Q: The target is a glutathione transferase from Ditrysia, possibly a single domain of it: MAKKLHYFNVNGVTEAIRYILHYTKQEFEDIRHDLATWPDEQFKKALPFGQLPIYVEGDKVLNQSLAITKYVARDSDLIPADHWQQAVLDSTVHNIYDFAKSLVQYNQEKDETKKEALKKVIVEETVDFYFSRFEKHLADNGGFFIGKLSWAEFILVGVIEGFNIFLGIEIEKNYPTVKKLVEKITHLPGVKEYIASREPYKAPQLRK

The starting binder is a nanobody, numbered sequentially like the target rather than by an antibody scheme: EVQLVESGGGLVQAGGSLRLSCVASGITSLGALLAWYRQPPGNERDWVATIYYTGKTYADSVKGRFTVSRDNAKNTLYLQMNSLEPEDTATYYCWDFAHDIWGQGTLVTVSS

Here is the predicted structure of the unmutated complex.
Amino acid sequence: MAKKLHYFNVNGVTEAIRYILHYTKQEFEDIRHDLATWPDEQFKKALPFGQLPIYVEGDKVLNQSLAITKYVARDSDLIPADHWQQAVLDSTVHNIYDFAKSLVQYNQEKDETKKEALKKVIVEETVDFYFSRFEKHLADNGGFFIGKLSWAEFILVGVIEGFNIFLGIEIEKNYPTVKKLVEKITHLPGVKEYIASREPYKAPQLRK
Amino acid sequence: EVQLVESGGGLVQAGGSLRLSCVASGITSLGALLAWYRQPPGNERDWVATIYYTGKTYADSVKGRFTVSRDNAKNTLYLQMNSLEPEDTATYYCWDFAHDIWGQGTLVTVSS
Repeated sequence: MAKKLHYFNVNGVTEAIRYILHYTKQEFEDIRHDLATWPDEQFKKALPFGQLPIYVEGDKVLNQSLAITKYVARDSDLIPADHWQQAVLDSTVHNIYDFAKSLVQYNQEKDETKKEALKKVIVEETVDFYFSRFEKHLADNGGFFIGKLSWAEFILVGVIEGFNIFLGIEIEKNYPTVKKLVEKITHLPGVKEYIASREPYKAPQLRK
Repeated sequence: EVQLVESGGGLVQAGGSLRLSCVASGITSLGALLAWYRQPPGNERDWVATIYYTGKTYADSVKGRFTVSRDNAKNTLYLQMNSLEPEDTATYYCWDFAHDIWGQGTLVTVSS
């Protein structure tokens, strides 16, 4: 079945989809749209909600990065059979995306003074609020949210990478269990090879 | 070989109607996301309408006058164009997003 992923030419916030596809050895066409020239208004207007990512499987089309991530993980050990564990993972992923909204807000801000104020709040307060809790959750469960590798860990690592690229920081520096997880995910079979072959993305400079 | 073929274009008087068809061959079914675009003479290709499963969206310039629909049994996408205006003159293209294929276009000319 032909599989296609439409997303931007970035590595970071939604890289979880690409990581899972490579880890599970699913062949797909990685269709990258240039973030610097987005939006192509005529292309954007045709999309269901005017947004990427879009995932294609044969004649089927799906939007929403969380839905796509969970779907591509569906035939793997990354989705537990236990319904309570599934609910815990859904909850965890939503907490990760709540954190990720701060980067979206930062990237959308055009006033440089306000943008620096947002970055300061993220780095000094928001990161520690979420990552002290993620760190404890991982540490209490042997390094994984449910005690074994799941789709949620890929999302966390992807979000960490996005923040680090766009803000020029290292979130995981002060969170040893999170840091071990980043190392583990980026060295998984399939993922390691993908990372070695992809072009590094450098965040656009909004000034200078 | 997968192809989309538009038909139903032609010359029509202002205020008239046309129904365009886009028929797929070489695939078992049209994709879930289908769109109509148009290219006025000497201009870029503009989005006209999208159908995504059952949801339909339209460019402001055609809302209330055009209707997109599909017949899955016939592998066909339609565009019903009513109350045509001279500015609707264009080559109309269908696009199947999932398969990333375009039709060759059908010319619609609306005369005063």

Where does it sit?

A: All structures and binding effects here come from computation, not measurement. The target offers a largely hydrophobic patch, including Phe43, Ala46, Pro48 and Val61, bordered by Asp59 and Lys60. The binder meets it with its CDR loops and framework residues Tyr37 and Trp47. Each trial is compared with the reference, the best design so far.

Q: Would Tyr52Val, in CDR2, bind better or worse than the starting design?

A: Far worse, by prediction. Tyr52 lies against the target's Pro48 and Val61 and hydrogen-bonds to the Val61 backbone. Valine keeps only Pro48, suggesting this position needs reach and a hydrogen-bonding group.

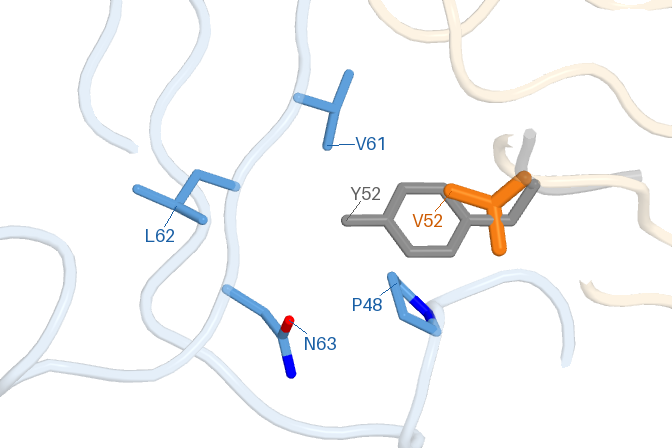
Tyr52Val near the target's Pro48 and Val61, with the old side chain gray, the new one orange and target residues blue. Only one of the repeated predictions is pictured each time, with dashes for its possible hydrogen bonds; the description keeps to bonds found in a majority of the models.

Q: Do Tyr53Leu in CDR2 and His99Ser in CDR3 make a better binder?

A: No, a far worse one is predicted. Tyr53 hydrogen-bonds to the target's Val61 backbone, which leucine's side chain cannot do, and His99 rests against its Asp59. The variant cannot be placed reliably, and either swap could be responsible.

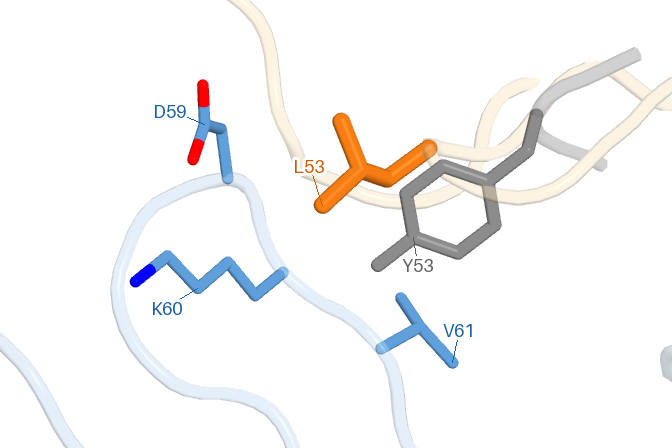
Tyr53Leu beside the target's Asp59, Lys60 and Val61.

Q: Do Ala35Tyr in CDR1 and Phe97Trp in CDR3 make a weaker binder?

A: Yes, much weaker in the prediction. Ala35 grazes the target's Ala46, while Phe97 nestles among its His6, Phe43, Leu47, Ile54, Val56 and Val61. Both swaps add bulk, so crowding is plausible, but no dependable pose emerges to show it.

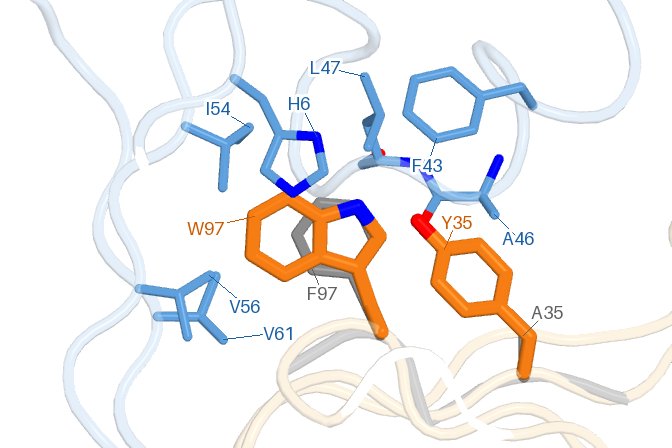
Phe97Trp and Ala35Tyr laid onto the earlier pose, near the target's Phe43, Ala46 and Val61.

Q: Does Phe97Leu bring stronger binding?

A: Yes, stronger binding is predicted, and this becomes the reference. Of the ring's target neighbours, leucine keeps Phe43 and Val61. The contacts alone don't explain the gain; perhaps a smaller, flexible hydrophobic group fits more comfortably.

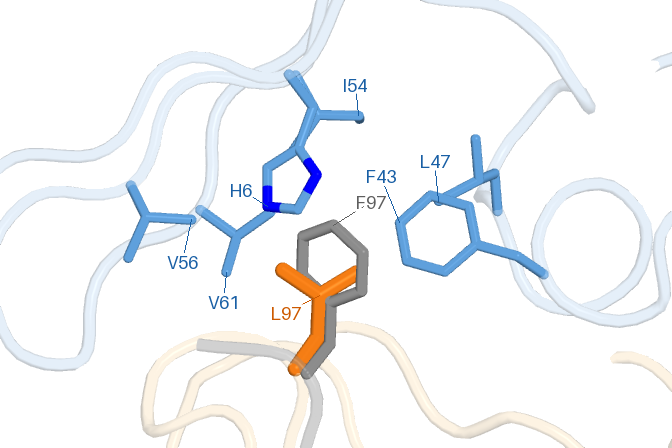
Phe97Leu among the target's His6, Phe43, Leu47, Ile54, Val56 and Val61.

Q: Would Gly31Asn, in CDR1, bind better or worse?

A: Neither; it is predicted to be about the same, so the reference stays. Gly31 only brushes the target's Asp59, whereas asparagine meets Lys60 and pairs backbone to backbone with Val61. The binder's Thr28 gains a hydrogen bond to Asp59, but Ser29 and Ala32 lose theirs, an apparently even trade.

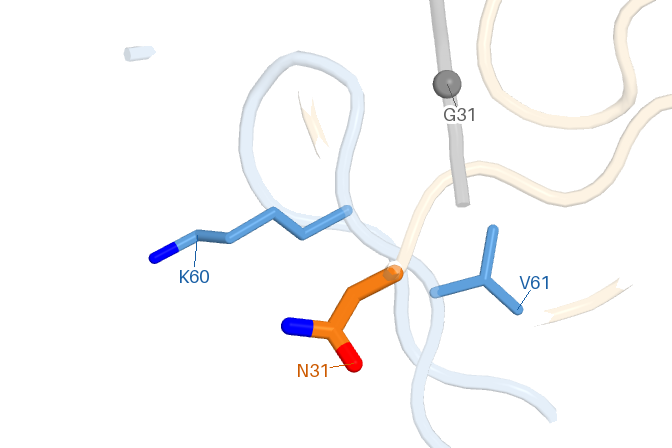
Gly31Asn by the target's Lys60 and Val61, with the old binder laid onto the new pose.

Q: Does Thr50Arg, in CDR2, improve the binder?

A: No, it is modelled as worse. Arginine still touches the target's Ala46 but loses threonine's hydrogen bond to that backbone. The binder's Tyr37 also slips off Ala46, and Leu97 off Phe43, so the long side chain may disturb nearby packing.

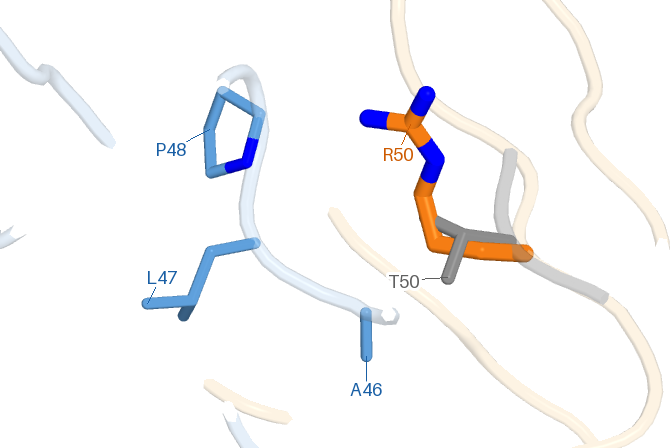
Thr50Arg next to the target's Ala46, Leu47 and Pro48.

Q: Do Ala32Thr, in CDR1, and Leu97Ala weaken binding?

A: Yes, greatly, by prediction. Thr32 keeps the backbone bond to the target's Asp59 and trades packing on Val61 for a hydrogen bond to its backbone and contact with Lys60. Ala97 loses leucine's hold on Phe43 and Val61. That loss is the likelier cause, though the swaps aren't separated.

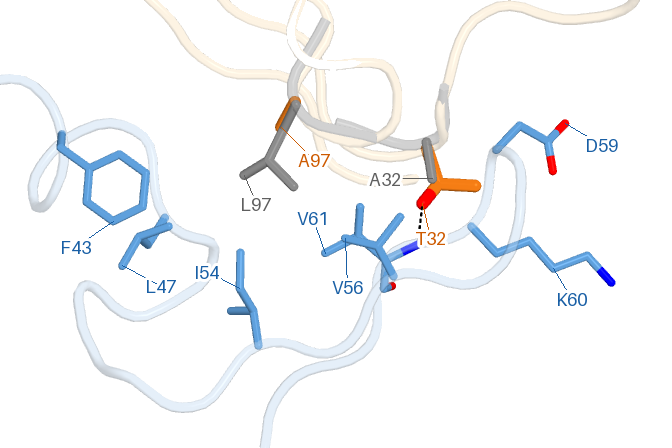
Ala32Thr and Leu97Ala near the target's Phe43, Asp59, Lys60 and Val61.

Q: Do Tyr52Trp and Gly55Met, both in CDR2, strengthen binding?

A: Yes, computed binding is stronger, and both join Leu97 in the new reference. Tryptophan preserves tyrosine's packing on the target's Pro48 and Val61 and its hydrogen bond to the Val61 backbone. Methionine reaches Pro48 and Phe49, where glycine had no lasting contact. CDR1 also rearranges: the Thr28 and Ser29 backbones now bond to Asp59, while Ala32 lets go. Extra hydrophobic coverage may help, but neither swap can take sole credit.

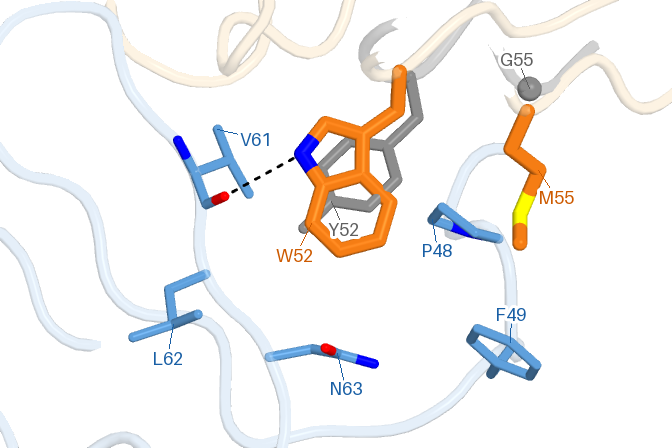
Tyr52Trp and Gly55Met around the target's Pro48, Phe49 and Val61.

Q: Would Ser29Val, in CDR1, bind better or worse?

A: Worse than the reference, in the prediction. Ser29 bonds through its backbone to the target's Asp59 and leans on Lys60. Valine holds neither, and the binder's Leu97 leaves Val61, although His99 gains a hydrogen bond to Asp59. Serine may favor a loop shape that suits this polar edge.

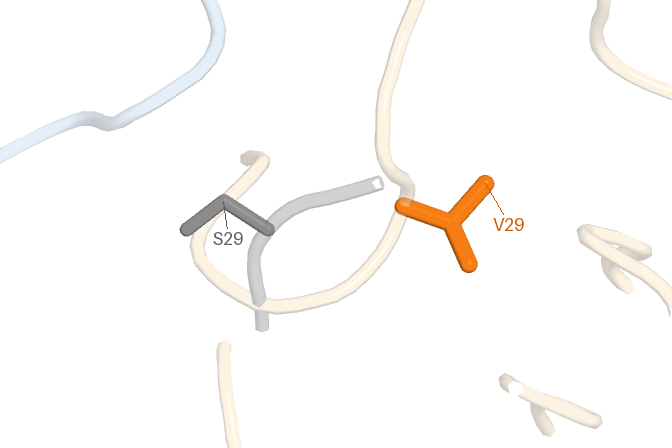
Ser29Val, with the old binder laid onto the new pose and no target residues drawn.

Q: Does Gly31Tyr make a better binder?

A: No, it is predicted to be no different, and glycine stays. In this reference Gly31 already pairs with the target's Val61 backbone. Tyrosine keeps that and adds contact with Lys60, but the binder's Leu97 comes away from Phe43 and Val61, perhaps cancelling any gain.

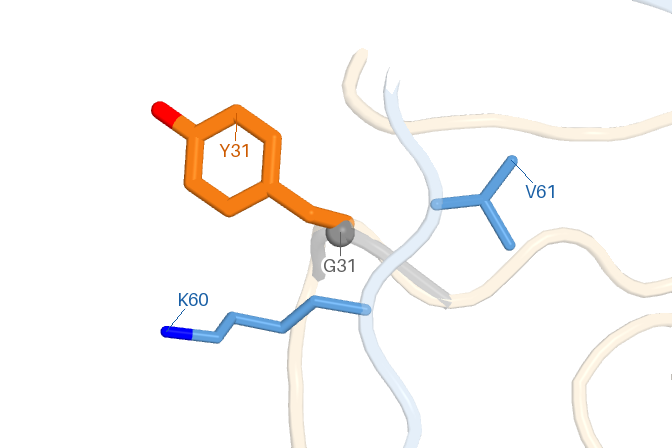
Gly31Tyr alongside the target's Lys60 and Val61.

Q: Does Gly31Glu make a weaker binder?

A: Yes, weaker as modelled. Glutamate keeps the backbone bond to the target's Val61 and touches Lys60 without forming a salt bridge, while the binder's Ser29 loses Lys60. Since neutral asparagine and tyrosine are tolerated, negative charge near the target's Asp59 may be the problem.

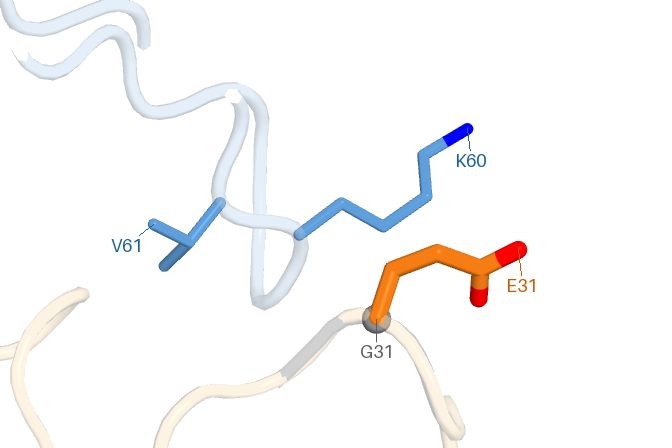
Gly31Glu alongside the target's Lys60 and Val61.

Q: Do Gly26Arg and Leu33Phe, both in CDR1, bring stronger binding?

A: No, predicted binding weakens. Gly26 skims the target's Asp59, and arginine finds no stable partner. Phe33 adds Ala46 and Leu47 to leucine's contacts with Pro48 and Val61, while the binder's Thr28 loses its bond to Asp59. The contacts don't clearly explain the decline or single out either swap.

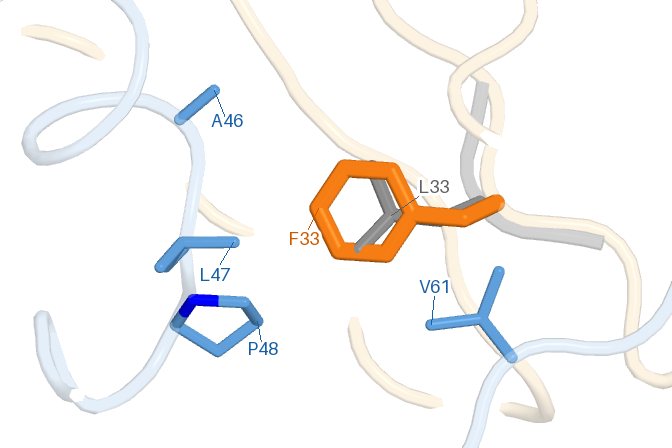
Leu33Phe against the target's Ala46, Leu47, Pro48 and Val61.

Q: Would Ser29Leu with Leu97Ala bind better or worse?

A: Far worse, the prediction says. Position 29 loses the target's Asp59 and Lys60, and position 97 loses Phe43, Ile54 and Val61. The pose shifts, and the binder's Trp52 stops packing on Val61. Giving up polar and hydrophobic anchors together probably loosens the whole fit.

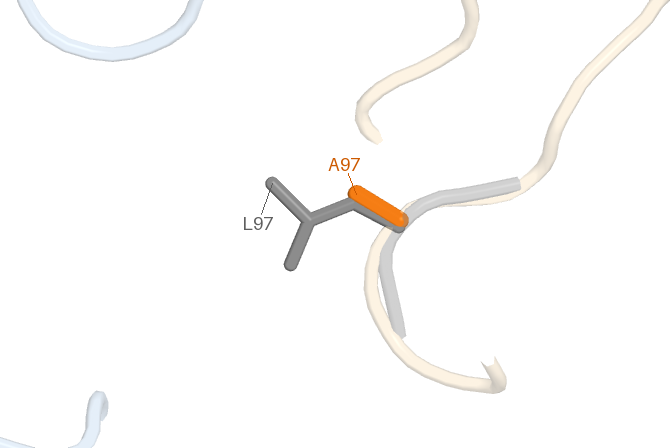
Leu97Ala, with the old binder laid onto the new pose and no target residues drawn.

Q: Do Ser29Ala and Leu33Glu improve the binder?

A: No, it is computed to be far worse, with no trustworthy pose. Alanine removes serine's hydroxyl near the target's Asp59 and Lys60, and glutamate puts a charge where leucine covers Pro48 and Val61. Burying that charge would probably be costly, though either swap may contribute.

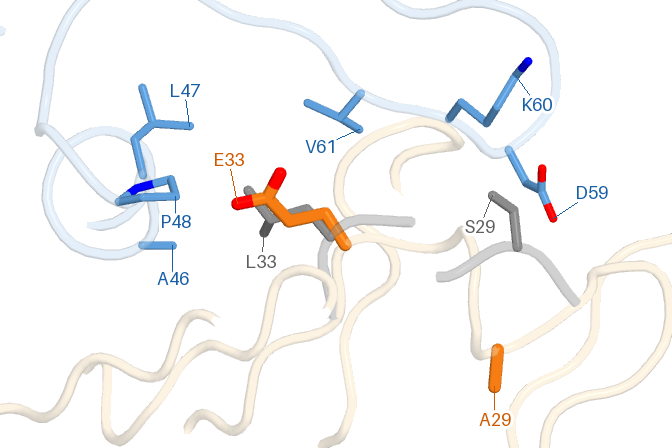
Leu33Glu and Ser29Ala laid onto the earlier pose, near the target's Pro48, Asp59, Lys60 and Val61.

Q: Do Ser29Gln and, in CDR3, Ala98Leu weaken binding?

A: Yes, a large weakening is predicted. Leu98 keeps alanine's contact with the target's Asp59 and backbone bond to Lys4, and adds Val56 and Gly58. Gln29, however, hardly reaches Asp59. The binder's Thr28 and Gly31 lose their backbone bonds, and renewed contacts from Ala32 apparently cannot compensate.

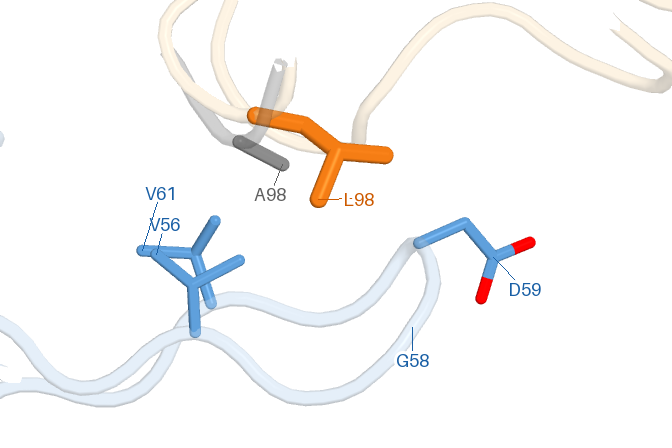
Ala98Leu near the target's Val56, Gly58, Asp59 and Val61.

Q: Do Ser29Lys and Ala32Pro bring stronger binding?

A: No, modelled binding weakens greatly. Lys29 replaces serine's contacts with a salt bridge to the target's Asp59, and Pro32 presses on Asp59, Lys60 and Val61, where alanine made only glancing contact. Yet the binder's Thr28 and Gly31 lose their backbone bonds, and Leu33 leaves Val61. Either swap may distort the loop.

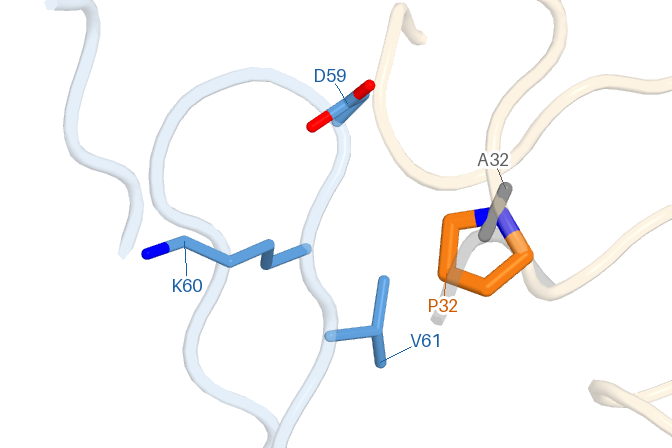
Ala32Pro beside the target's Asp59, Lys60 and Val61.

Q: Which design is best overall?

A: The one carrying Tyr52Trp, Gly55Met and Phe97Leu. It has a confidently modelled interface and is predicted to bind far better than the start: EVQLVESGGGLVQAGGSLRLSCVASGITSLGALLAWYRQPPGNERDWVATIWYTMKTYADSVKGRFTVSRDNAKNTLYLQMNSLEPEDTATYYCWDLAHDIWGQGTLVTVSS

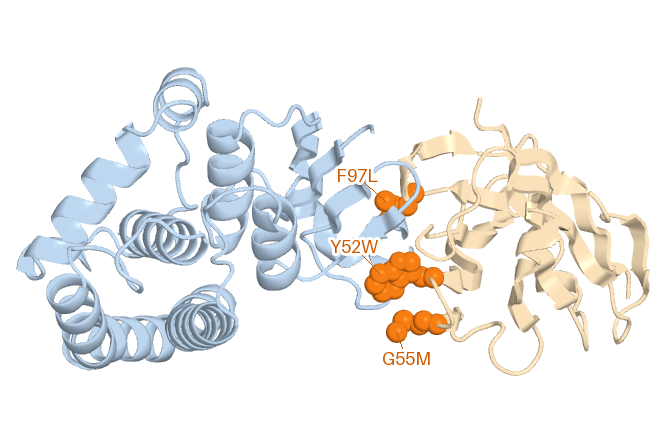
The final complex, with the target pale blue, the binder pale orange and side chains that differ from the start as orange spheres.

Q: What does this target want from a binder?

A: The predictions favor well-fitted hydrophobic side chains over its nonpolar patch. In the binder, that means leucine at 97 against the target's Phe43, Ile54 and Val61, leucine at 33 on Pro48 and Val61, and a large hydrogen-bonding aromatic at 52, best as tryptophan accompanied by Met55 over Pro48 and Phe49. Binder residues Tyr37, Trp47 and Trp95, never varied, cover the target's helix from Gln42 to Ala46.

They also favor hydrogen bonds involving backbone: binder Thr50 to target Ala46, Ala98 to Lys4, and CDR1 to Asp59 and Val61, with serine kept at 29. Position 31 accepts neutral asparagine or tyrosine without predicted gain.

They disfavor valine at 29 or 52, arginine at 50 and glutamate at 31. Alanine at 97, glutamate at 33 and added bulk at 35 and 97 also look risky, though each appears only in paired swaps. Extra contacts, even a salt bridge, do not ensure better predicted binding.